Mutational analysis of a nanobody designed against DarP

The target is the dual-action ribosomal maturation protein DarP from Proteus mirabilis.

Target sequence: MAKQPEEWHYLNPEFDNTPLEEEEEEEIIWVSKSEIKRDAEALKKLGTELVELSAQELERVPLDEKLLASIKLAQKVQREARRRQIQYIGKLLRNVDEEPIRQALDKLKNRHNQQILVLHKLEDLRTRLIDGGNEVIEEVVALYPMADRQQLRTLIRNAKKEKEANKPPKSFRLLFQYLKDLSESA

Starting nanobody, numbered sequentially along its chain: QVQLVESGGGLVQAGGSLRLSCAASGSIFSLLTMGWYRQAPGKQRELVAAISSQGNTNYGDFVKGRFTISRGNAKNTVYLQMNSLSVEDTAVYYCAALLPKSGSPDDGYWGQGTQVTVSS

Predicted structure:
């Protein structure tokens, strides 16, 4: 049963009539109470994703001033205050078109995932360079044609020496940075 | 957005020379690293030569000074001068324009390839 006694306790016109009144009888199919709760949780999740963005990433999302200020406040508070602020952001999201926001988040997530995949590939290449022979160096040159073979050999040799001597892995980190520089230069 | 068309391939006798050209369409040619790759039947694609937007070059190990890459930015064209050719140089040669921040040259722009055949 969709109608419950406790909804009669909410005969405050503000809560019971506003969200369902616009979707009610002429154009809108009835939604269950579980579906309304899931929609609110989806907007709360969207709010959480926005709060987790960096300042630079937030500039890419089409947010009005009120939403942006609320998200920035949530980033500065912790525990209970953060939870309440995210709930408030979810309520604000009900009143805006969320589709442009979701599209911007999808773009940011796709760029982030692609960057993570590239970094994992570079970490794998570094390991294979240290463990492998000359053929892995040629693989890197095919991937990044401006790679310097002598610099690769020097970094690999020094990284092996550091590992054998149990020294800080300076050349191991420099090898990754070199590969990263190559990937960013094309 | 960038189209690449190779030309200059063909049949040549061992010891001979060929000059490959790659004409590029698009306004960003002068900003990209350009390369020549080759693939013989049953073998993996390998780098022949690359030239950066600043003119720095690199070559495949097998080139051993025989090939020279150059670019004419005014004509949006990259060239590969191939000298002292041997039968091992027989392959399809591809022009490529490489994208920054890519994990693979396959994400760049590629031409259709031009056949180079070296007869003994």
């Amino acid at each position: 049963m969709a109608k419950q006694p406790e909804e009669w306790h909410y005969l405050n016109p503000e809560f019971d009539n506003t969200p369902l009144e616009e979707e009610e009888e002429e154009e809108i199919i009835w939604v269950s109470k579980s579906e309304i709760k899931r929609d609110a949780e989806a907007l709360k999740k969207l709010g959480t994703e926005l709060v987790e963005l960096s300042a630079q990433e937030l500039e890419r999302v089409p947010l009005d001033e009120k939403l942006l200020a609320s998200i920035k406040l949530a980033q500065k508070v912790q525990r209970e205050a953060r939870r309440r602020q995210i709930q408030y952001i979810g309520k604000l999201l009900r009143n805006v078109d969320e589709e442009p926001i979701r599209q911007a988040l999808d773009k940011l997530k796709n760029r982030h995932n692609q960057q993570i995949l590239v970094l994992h590939k570079l970490e794998d290449l570094r390991t294979r360079l240290i463990d492998g022979g000359n053929e892995v160096i040629e693989e890197v040159v095919a991937l990044y044609p401006m790679a310097d073979r002598q610099q690769l050999r020097t970094l690999i040799r020094n990284a092996k020496k550091e590992k054998e001597a149990n020294k800080p892995p300076k050349s191991f980190r420099l090898l990754f940075q070199y590969l990263k520089d190559l990937s960013e230069s094309a | 957005q960038v189209q690449l068309v190779e030309s200059g391939g063909g049949l040549v006798q061992a010891g001979g020379s060929l000059r490959l050209s790659c004409a590029a369409s698009g306004s960003i040619f002068s900003l990209l690293t350009m390369g020549w790759y080759r693939q013989a039947p049953g073998k993996q694609r390998e780098l022949v030569a690359a030239i950066s937007s600043q003119g720095n070059t690199n070559y495949g190990d097998f080139v051993k000074g025989r090939f020279t890459i150059s670019r004419g930015n005014a004509k949006n064209t990259v060239y590969l001068q191939m000298n002292s050719l041997s039968v091992e140089d027989t392959a399809v040669y591809y022009c490529a324009a490489l994208l920054p921040k890519s994990g693979s040259p396959d994400d760049g722009y590629w031409g259709q390839g031009t056949q180079v055949t070296v007869s003994s």

All structures and binding effects described here come from prediction, and none has been measured.

Round 1 introduces Leu31→Ile in the binder's CDR1 loop and Lys101→Pro in CDR3. The starting design, which serves as the first template, cannot be placed reliably on DarP, so neither residue has assignable contacts. The variant is predicted to bind just as poorly and is set aside.

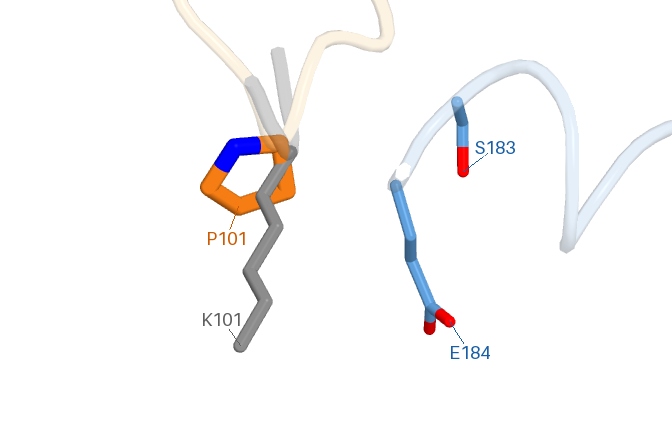
Lys101→Pro near target Ser183 and Glu184, with the old side chain gray, the new one orange and target residues blue. These views use one predicted model apiece and draw its polar contacts as dashes; a bond that most other predictions lack is treated as absent in the text.

Round 2 puts aromatic rings at two sites without known partners, through Ser52→Tyr in CDR2 and Pro100→His in CDR3. Predicted binding remains equally poor, and no dependable pose emerges.

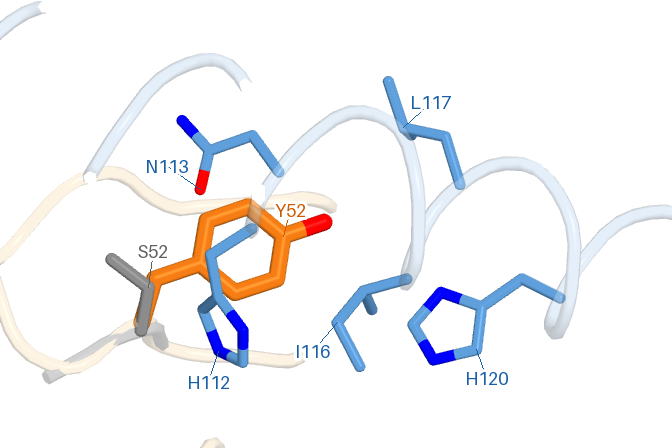
Ser52→Tyr with target His112, Asn113, Ile116, Leu117 and His120, the old binder superposed on the new pose.

Round 3 tests Thr57→Leu, exchanging a polar CDR2 residue with no defined contacts for a hydrophobic one. The variant scores level with the template, and its placement is still uncertain.

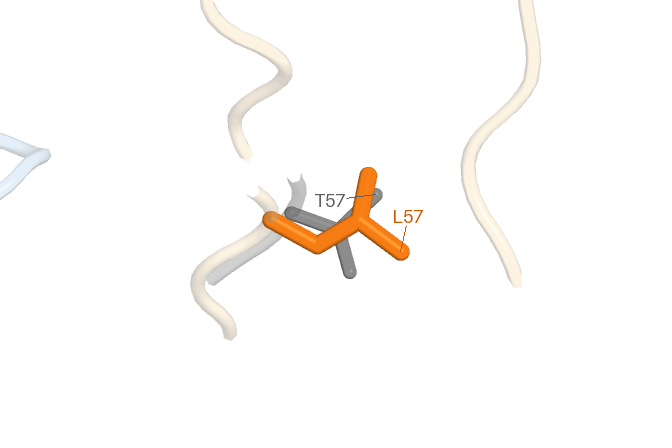
Thr57→Leu, the old binder superposed on the new pose, with no target residue close enough to draw.

Round 4 combines Ala50→Met in CDR2 with Ser102→Glu in CDR3, again at sites with unknown contacts. The pair is predicted to be neither helpful nor harmful. The added bulk and negative charge leave the pose unresolved.

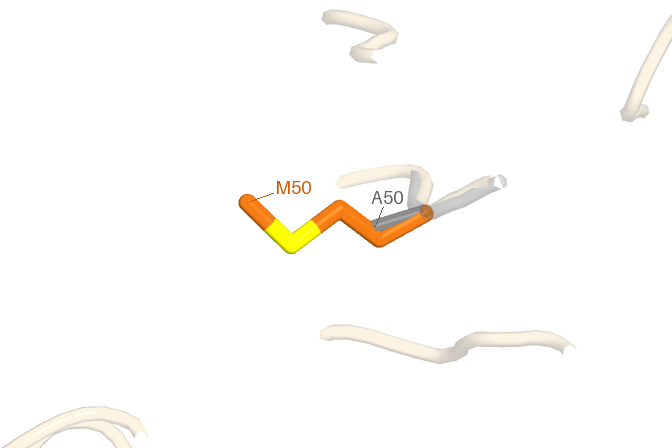
Ala50→Met, the old binder superposed on the new pose, with no target residue in range.

Round 5 makes three polar loop residues hydrophobic with Thr57→Met, Asn58→Phe and Ser102→Phe. None has an established partner. Predicted binding is as poor as before, with no credible pose, and the starting design remains the template.

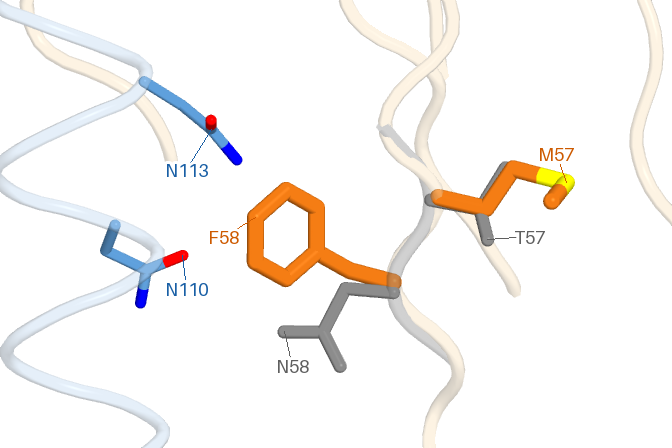
Asn58→Phe and Thr57→Met with target Asn110 and Asn113, the old binder superposed on the new pose.

Round 6 applies Gly103→Leu to a CDR3 glycine without defined contacts. Predicted affinity increases greatly, and the variant becomes the template. The nanobody now adopts a defined pose, with Leu103 against Leu117, Val118 and Lys121 of a target helix and its backbone hydrogen-bonded to Lys121. Those side chains, including the hydrocarbon stem of the lysine, offer a nonpolar surface. Leucine probably anchors the loop there as glycine cannot, and may also limit its flexibility.

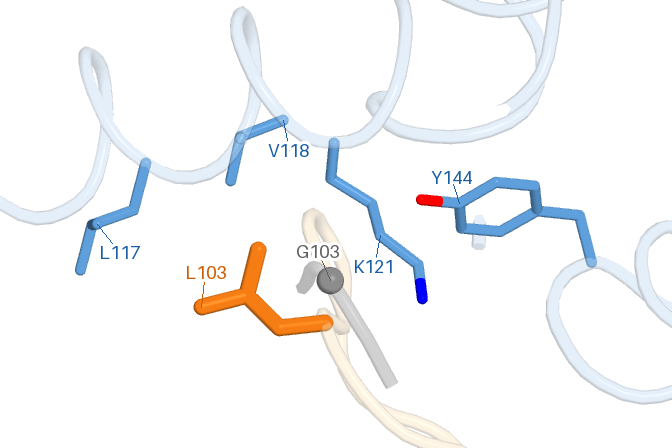
Gly103→Leu with target Leu117, Val118, Lys121 and Tyr144.

Round 7 brings together Thr57→Met, Leu98→Phe and Ser102→Leu. In the template, Thr57 grazes target Met146, Leu98 in CDR3 rests on target Pro145, and the Ser102 backbone hydrogen-bonds to target Tyr144. The combination is predicted to improve binding and is carried forward. The pose shifts: Met57 lightly contacts target Pro145, Phe98 just reaches target Ala142 and Leu143, and the Leu102 backbone bonds to target Lys121.

Elsewhere, binder Thr33 gains a hydrogen bond to the target's Leu143 backbone and contact with Pro145. In the binder framework, Leu47 moves from target Pro145 to Ala142, while Tyr37 loses its hold on Ala142. The benefit may come from this overall reseating and cannot be assigned to one mutation.

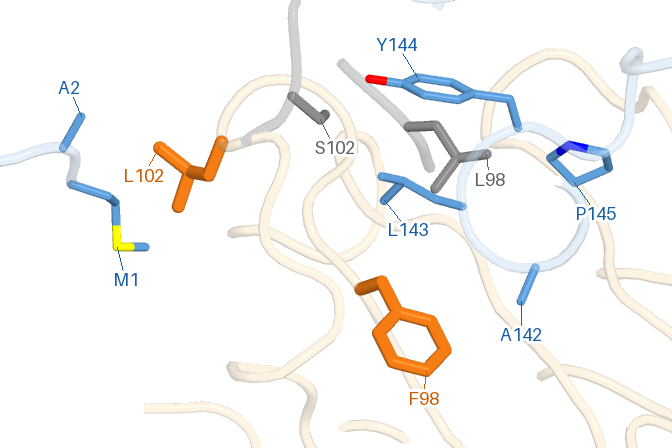
Ser102→Leu and Leu98→Phe with target Met1, Ala2, Ala142, Leu143, Tyr144 and Pro145.

Round 8 tests Ile28→Trp, Ala50→Val and Pro105→Arg. Ile28 in CDR1 has no consistent partner, Ala50 sits against target Pro145, and Pro105 in CDR3 brushes target Glu139 and Leu143. The variant is predicted to bind far worse and is discarded. Its pose is too uncertain to reveal a cause, although a branched valine could crowd target Pro145.

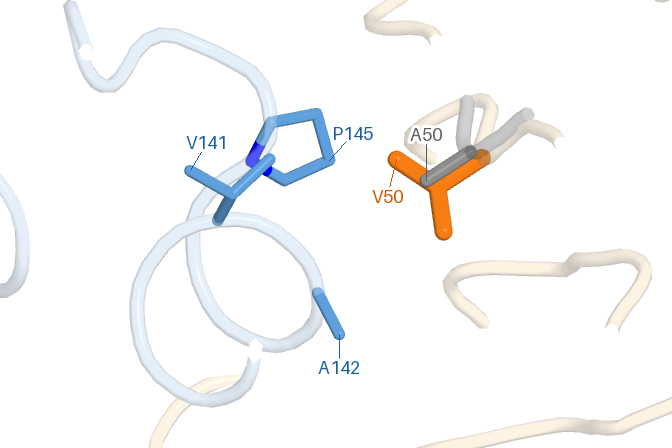
Ala50→Val with target Val141, Ala142 and Pro145.

Round 9 makes the single CDR1 mutation Thr33→Leu. The threonine hydrogen-bonds to the backbone of target Leu143 and lies against Pro145. Predicted affinity decreases sharply, and the binder no longer docks reliably. Leucine lacks the hydroxyl and is larger, so it probably both removes the bond and fits the space poorly.

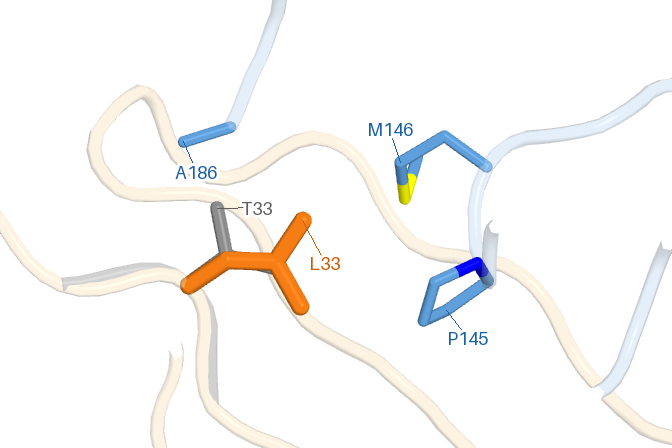
Thr33→Leu with target Pro145, Met146 and Ala186, the old binder superposed on the new pose.

Round 10 introduces Met57→Thr, Phe98→Ile and Leu102→Gly. Met57 is in marginal contact with target Pro145, as is Phe98 with target Ala142 and Leu143, while the Leu102 backbone bonds to target Lys121. The variant scores below the template and is not kept. Thr57 now grazes target Met146, Ile98 rests on target Pro145, and the Gly102 backbone bonds to target Tyr144. Binder Thr33 loses its bond to target Leu143, and binder Tyr37 regains its bond to target Ala142. This resembles the arrangement before round 7, supporting the inference that these positions jointly influence how the nanobody sits.

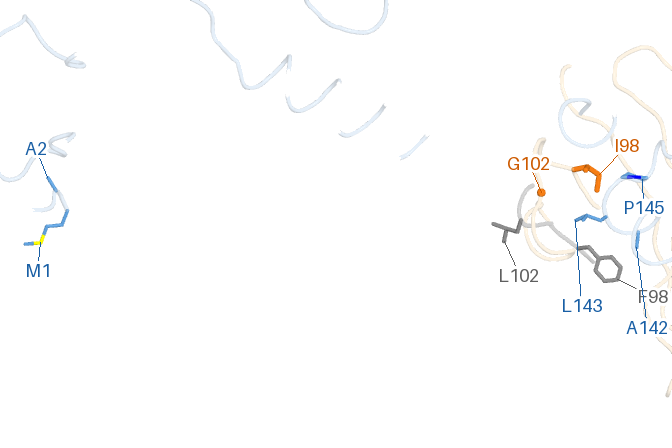
Leu102→Gly and Phe98→Ile with target Met1, Ala2, Ala142, Leu143 and Pro145.

Round 11 shortens a CDR2 side chain with Gln54→Ser. The glutamine only skims Ser185 and Ala186 at the target's C terminus. The mutation is predicted to be harmless but brings no advantage, so the template stands. Ser54 makes no lasting contact, while binder Ala50, Leu103 and Pro105 gain contact with target Ala142, Ser183 and Glu139, respectively. The glutamine's peripheral contact appears dispensable.

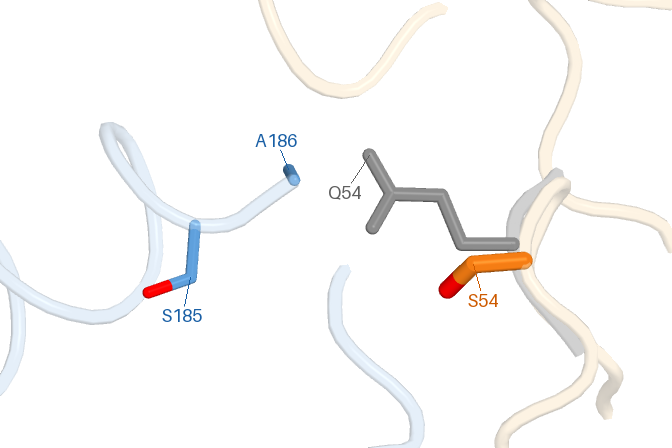
Gln54→Ser with target Ser185 and Ala186.

Round 12 combines Gln54→Asn, Pro100→Gly and Leu102→Phe. Gln54 skims the target's C terminus, and the Leu102 backbone bonds to target Lys121. Pro100 nestles against target Tyr144 and Ala186, with a backbone hydrogen bond to the tyrosine. The set is predicted to impair binding severely, and no reliable pose survives. Because position 54 tolerates serine, the CDR3 mutations are the likelier causes. Glycine removes proline's packing surface and rigidity, though a contribution from the bulkier Phe102 cannot be excluded.

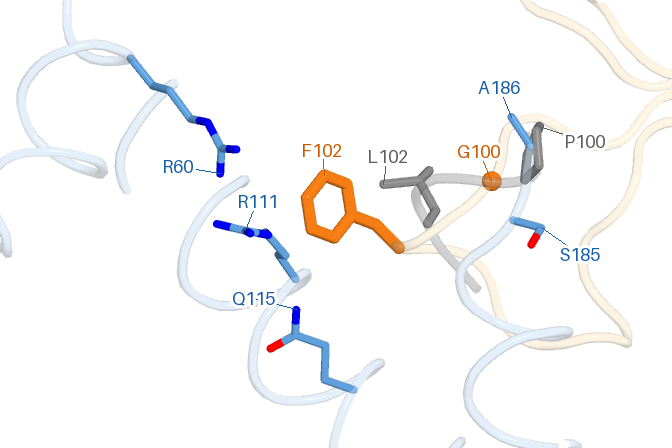
Leu102→Phe and Pro100→Gly with target Arg60, Arg111, Gln115, Ser185 and Ala186, the old binder superposed on the new pose.

Round 13 tests Asn58→Glu in CDR2. The asparagine contacts target Val141 and Pro145, and hydrogen-bonds to target Arg149 and the backbone of Pro145 and Ala147. The mutation is predicted to be very harmful, leaving the binder without a settled position. Although glutamate might pair with arginine, it is longer than asparagine and its carboxylate cannot donate hydrogen bonds. The target loop probably requires the short, neutral amide, which both donates and accepts them.

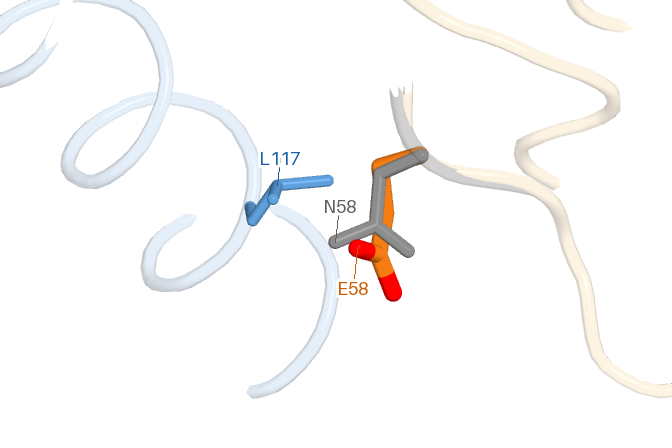
Asn58→Glu with target Leu117, the old binder superposed on the new pose.

Round 14 pairs Thr33→Val with Met57→Val. Thr33 bonds to the target's Leu143 backbone and lies against Pro145, which Met57 touches lightly. Predicted affinity decreases, and the template is retained. Both valines preserve the Pro145 contacts, but the hydrogen bond disappears. Binder Asn58 and Pro100 also lose packing with target Val141 and Tyr144, respectively, and binder Asp61 approaches the like-charged target Glu138. Valine matches threonine's shape without its hydroxyl, so this result and round 9 suggest that the bond matters, although Val57 may share responsibility.

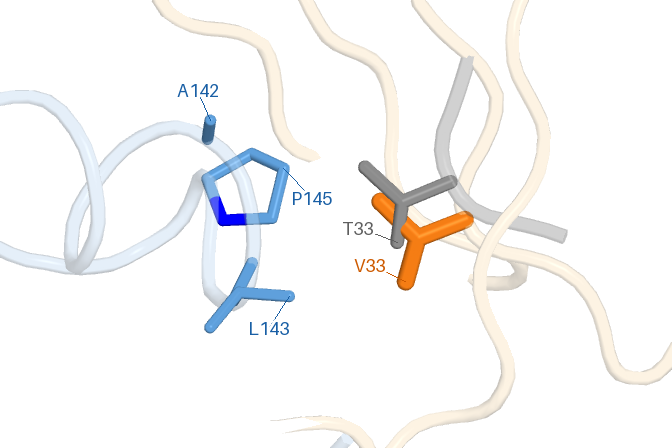
Thr33→Val with target Ala142, Leu143 and Pro145.

Round 15 alters CDR3 with Pro105→Val and Asp106→Ser. Pro105 brushes target Glu139 and Leu143, while Asp106 has no persistent partner. The variant is predicted to bind better and becomes the template. Val105 presses more fully against Glu139 and Leu143, binder Phe98 settles onto target Ala142, and Ser106 stays unengaged. Closer nonpolar packing along this target helix is a plausible explanation, but removing the aspartate's charge may also help.

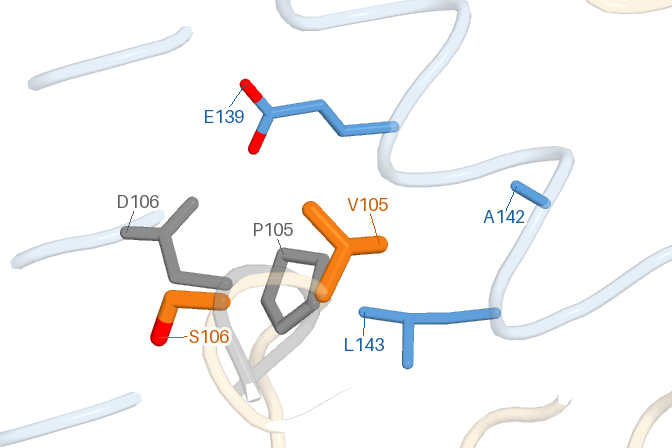
Pro105→Val and Asp106→Ser with target Glu139, Ala142 and Leu143.

Round 16 applies Ser104→Tyr to a CDR3 residue that just reaches target Leu143. The variant scores below the template and is dropped. Tyr104 makes only glancing contact with target Lys121, and binder Val105 loses its packing with target Glu139. New contacts from binder Ala50, Pro100 and Lys101 to target Ala142, Leu143 and Ala186, respectively, do not compensate. The large ring may disturb the loop without finding a pocket of its own.

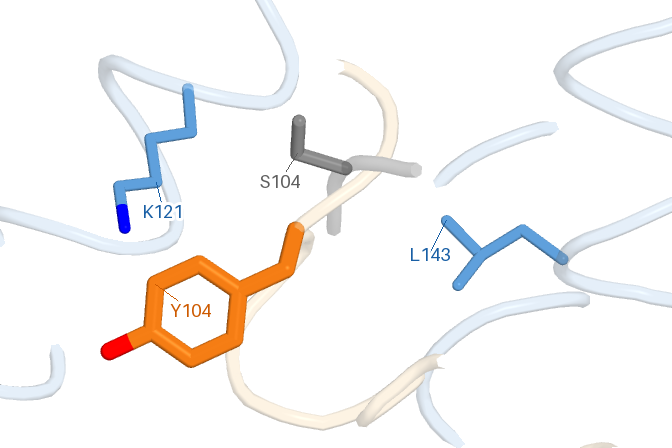
Ser104→Tyr with target Lys121 and Leu143.

Round 17 introduces Phe98→Ala, Leu102→Gly and Leu103→Gly. In this template, Phe98 covers target Ala142 and Leu143, Leu102 grazes target Lys121, and Leu103 lies against target Val118, Lys121 and Leu122. Predicted affinity decreases steeply. The small replacements keep only faint contacts, binder Val105 loses its packing with target Glu139 and Leu143, and binder Lys101 nears the like-charged target Arg60. Lost hydrophobic surface and a looser loop are likely causes, consistent with the effect of Leu103 alone in round 6.

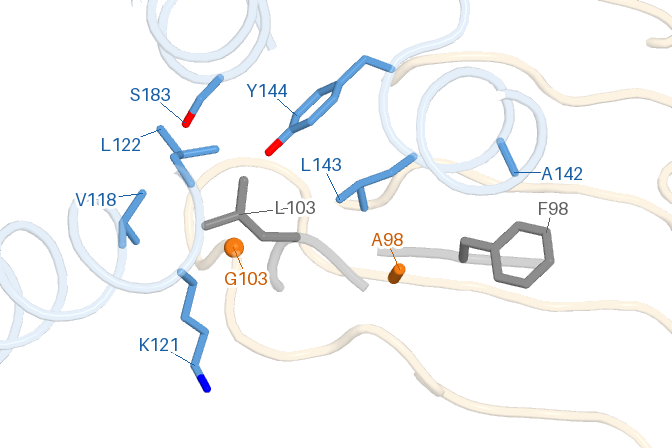
Leu103→Gly and Phe98→Ala with target Val118, Lys121, Leu122, Ala142, Leu143, Tyr144 and Ser183.

The best design overall is the template from round 15, carrying Thr57→Met, Leu98→Phe, Ser102→Leu, Gly103→Leu, Pro105→Val and Asp106→Ser. It is predicted to bind far better than the starting design, and its interface is modelled with moderate confidence.

Final sequence: QVQLVESGGGLVQAGGSLRLSCAASGSIFSLLTMGWYRQAPGKQRELVAAISSQGNMNYGDFVKGRFTISRGNAKNTVYLQMNSLSVEDTAVYYCAAFLPKLLSVSDGYWGQGTQVTVSS

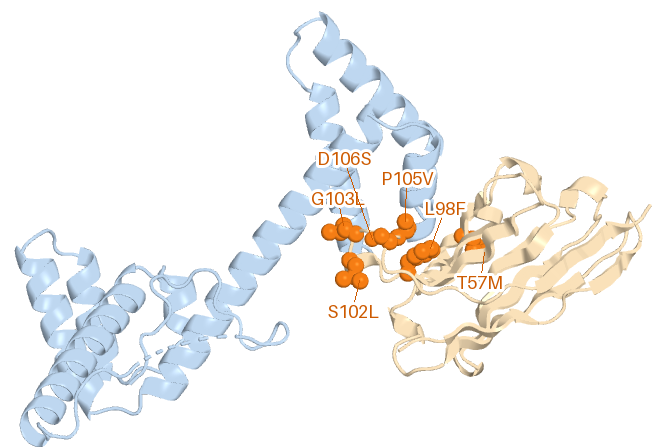
The final complex, with the target pale blue, the binder pale orange and side chains that differ from the start as orange spheres.

Against DarP, the predictions favor a binder whose CDR3 lays hydrophobic side chains on the target's helical surfaces at Val118 to Leu122 and Glu139 to Leu143. Leucine at binder position 103 has the clearest support. Phe98 and Val105 extend the packing, although they, like Met57 and Leu102, are supported only in combination with other mutations. Around target Leu143 to Arg149, the predictions favor compact, neutral binder residues that hydrogen-bond to the target backbone, namely Thr33 and Asn58. They also appear to favor a rigid Pro100 beside target Tyr144, whereas binder position 54 can be shortened to serine.

The predictions disfavor a purely hydrophobic side chain at binder position 33, glutamate at 58, tyrosine at 104, and trimming the hydrophobic CDR3 residues to alanine and glycine. With less certainty, they also argue against added bulk at position 50 and glycine at 100.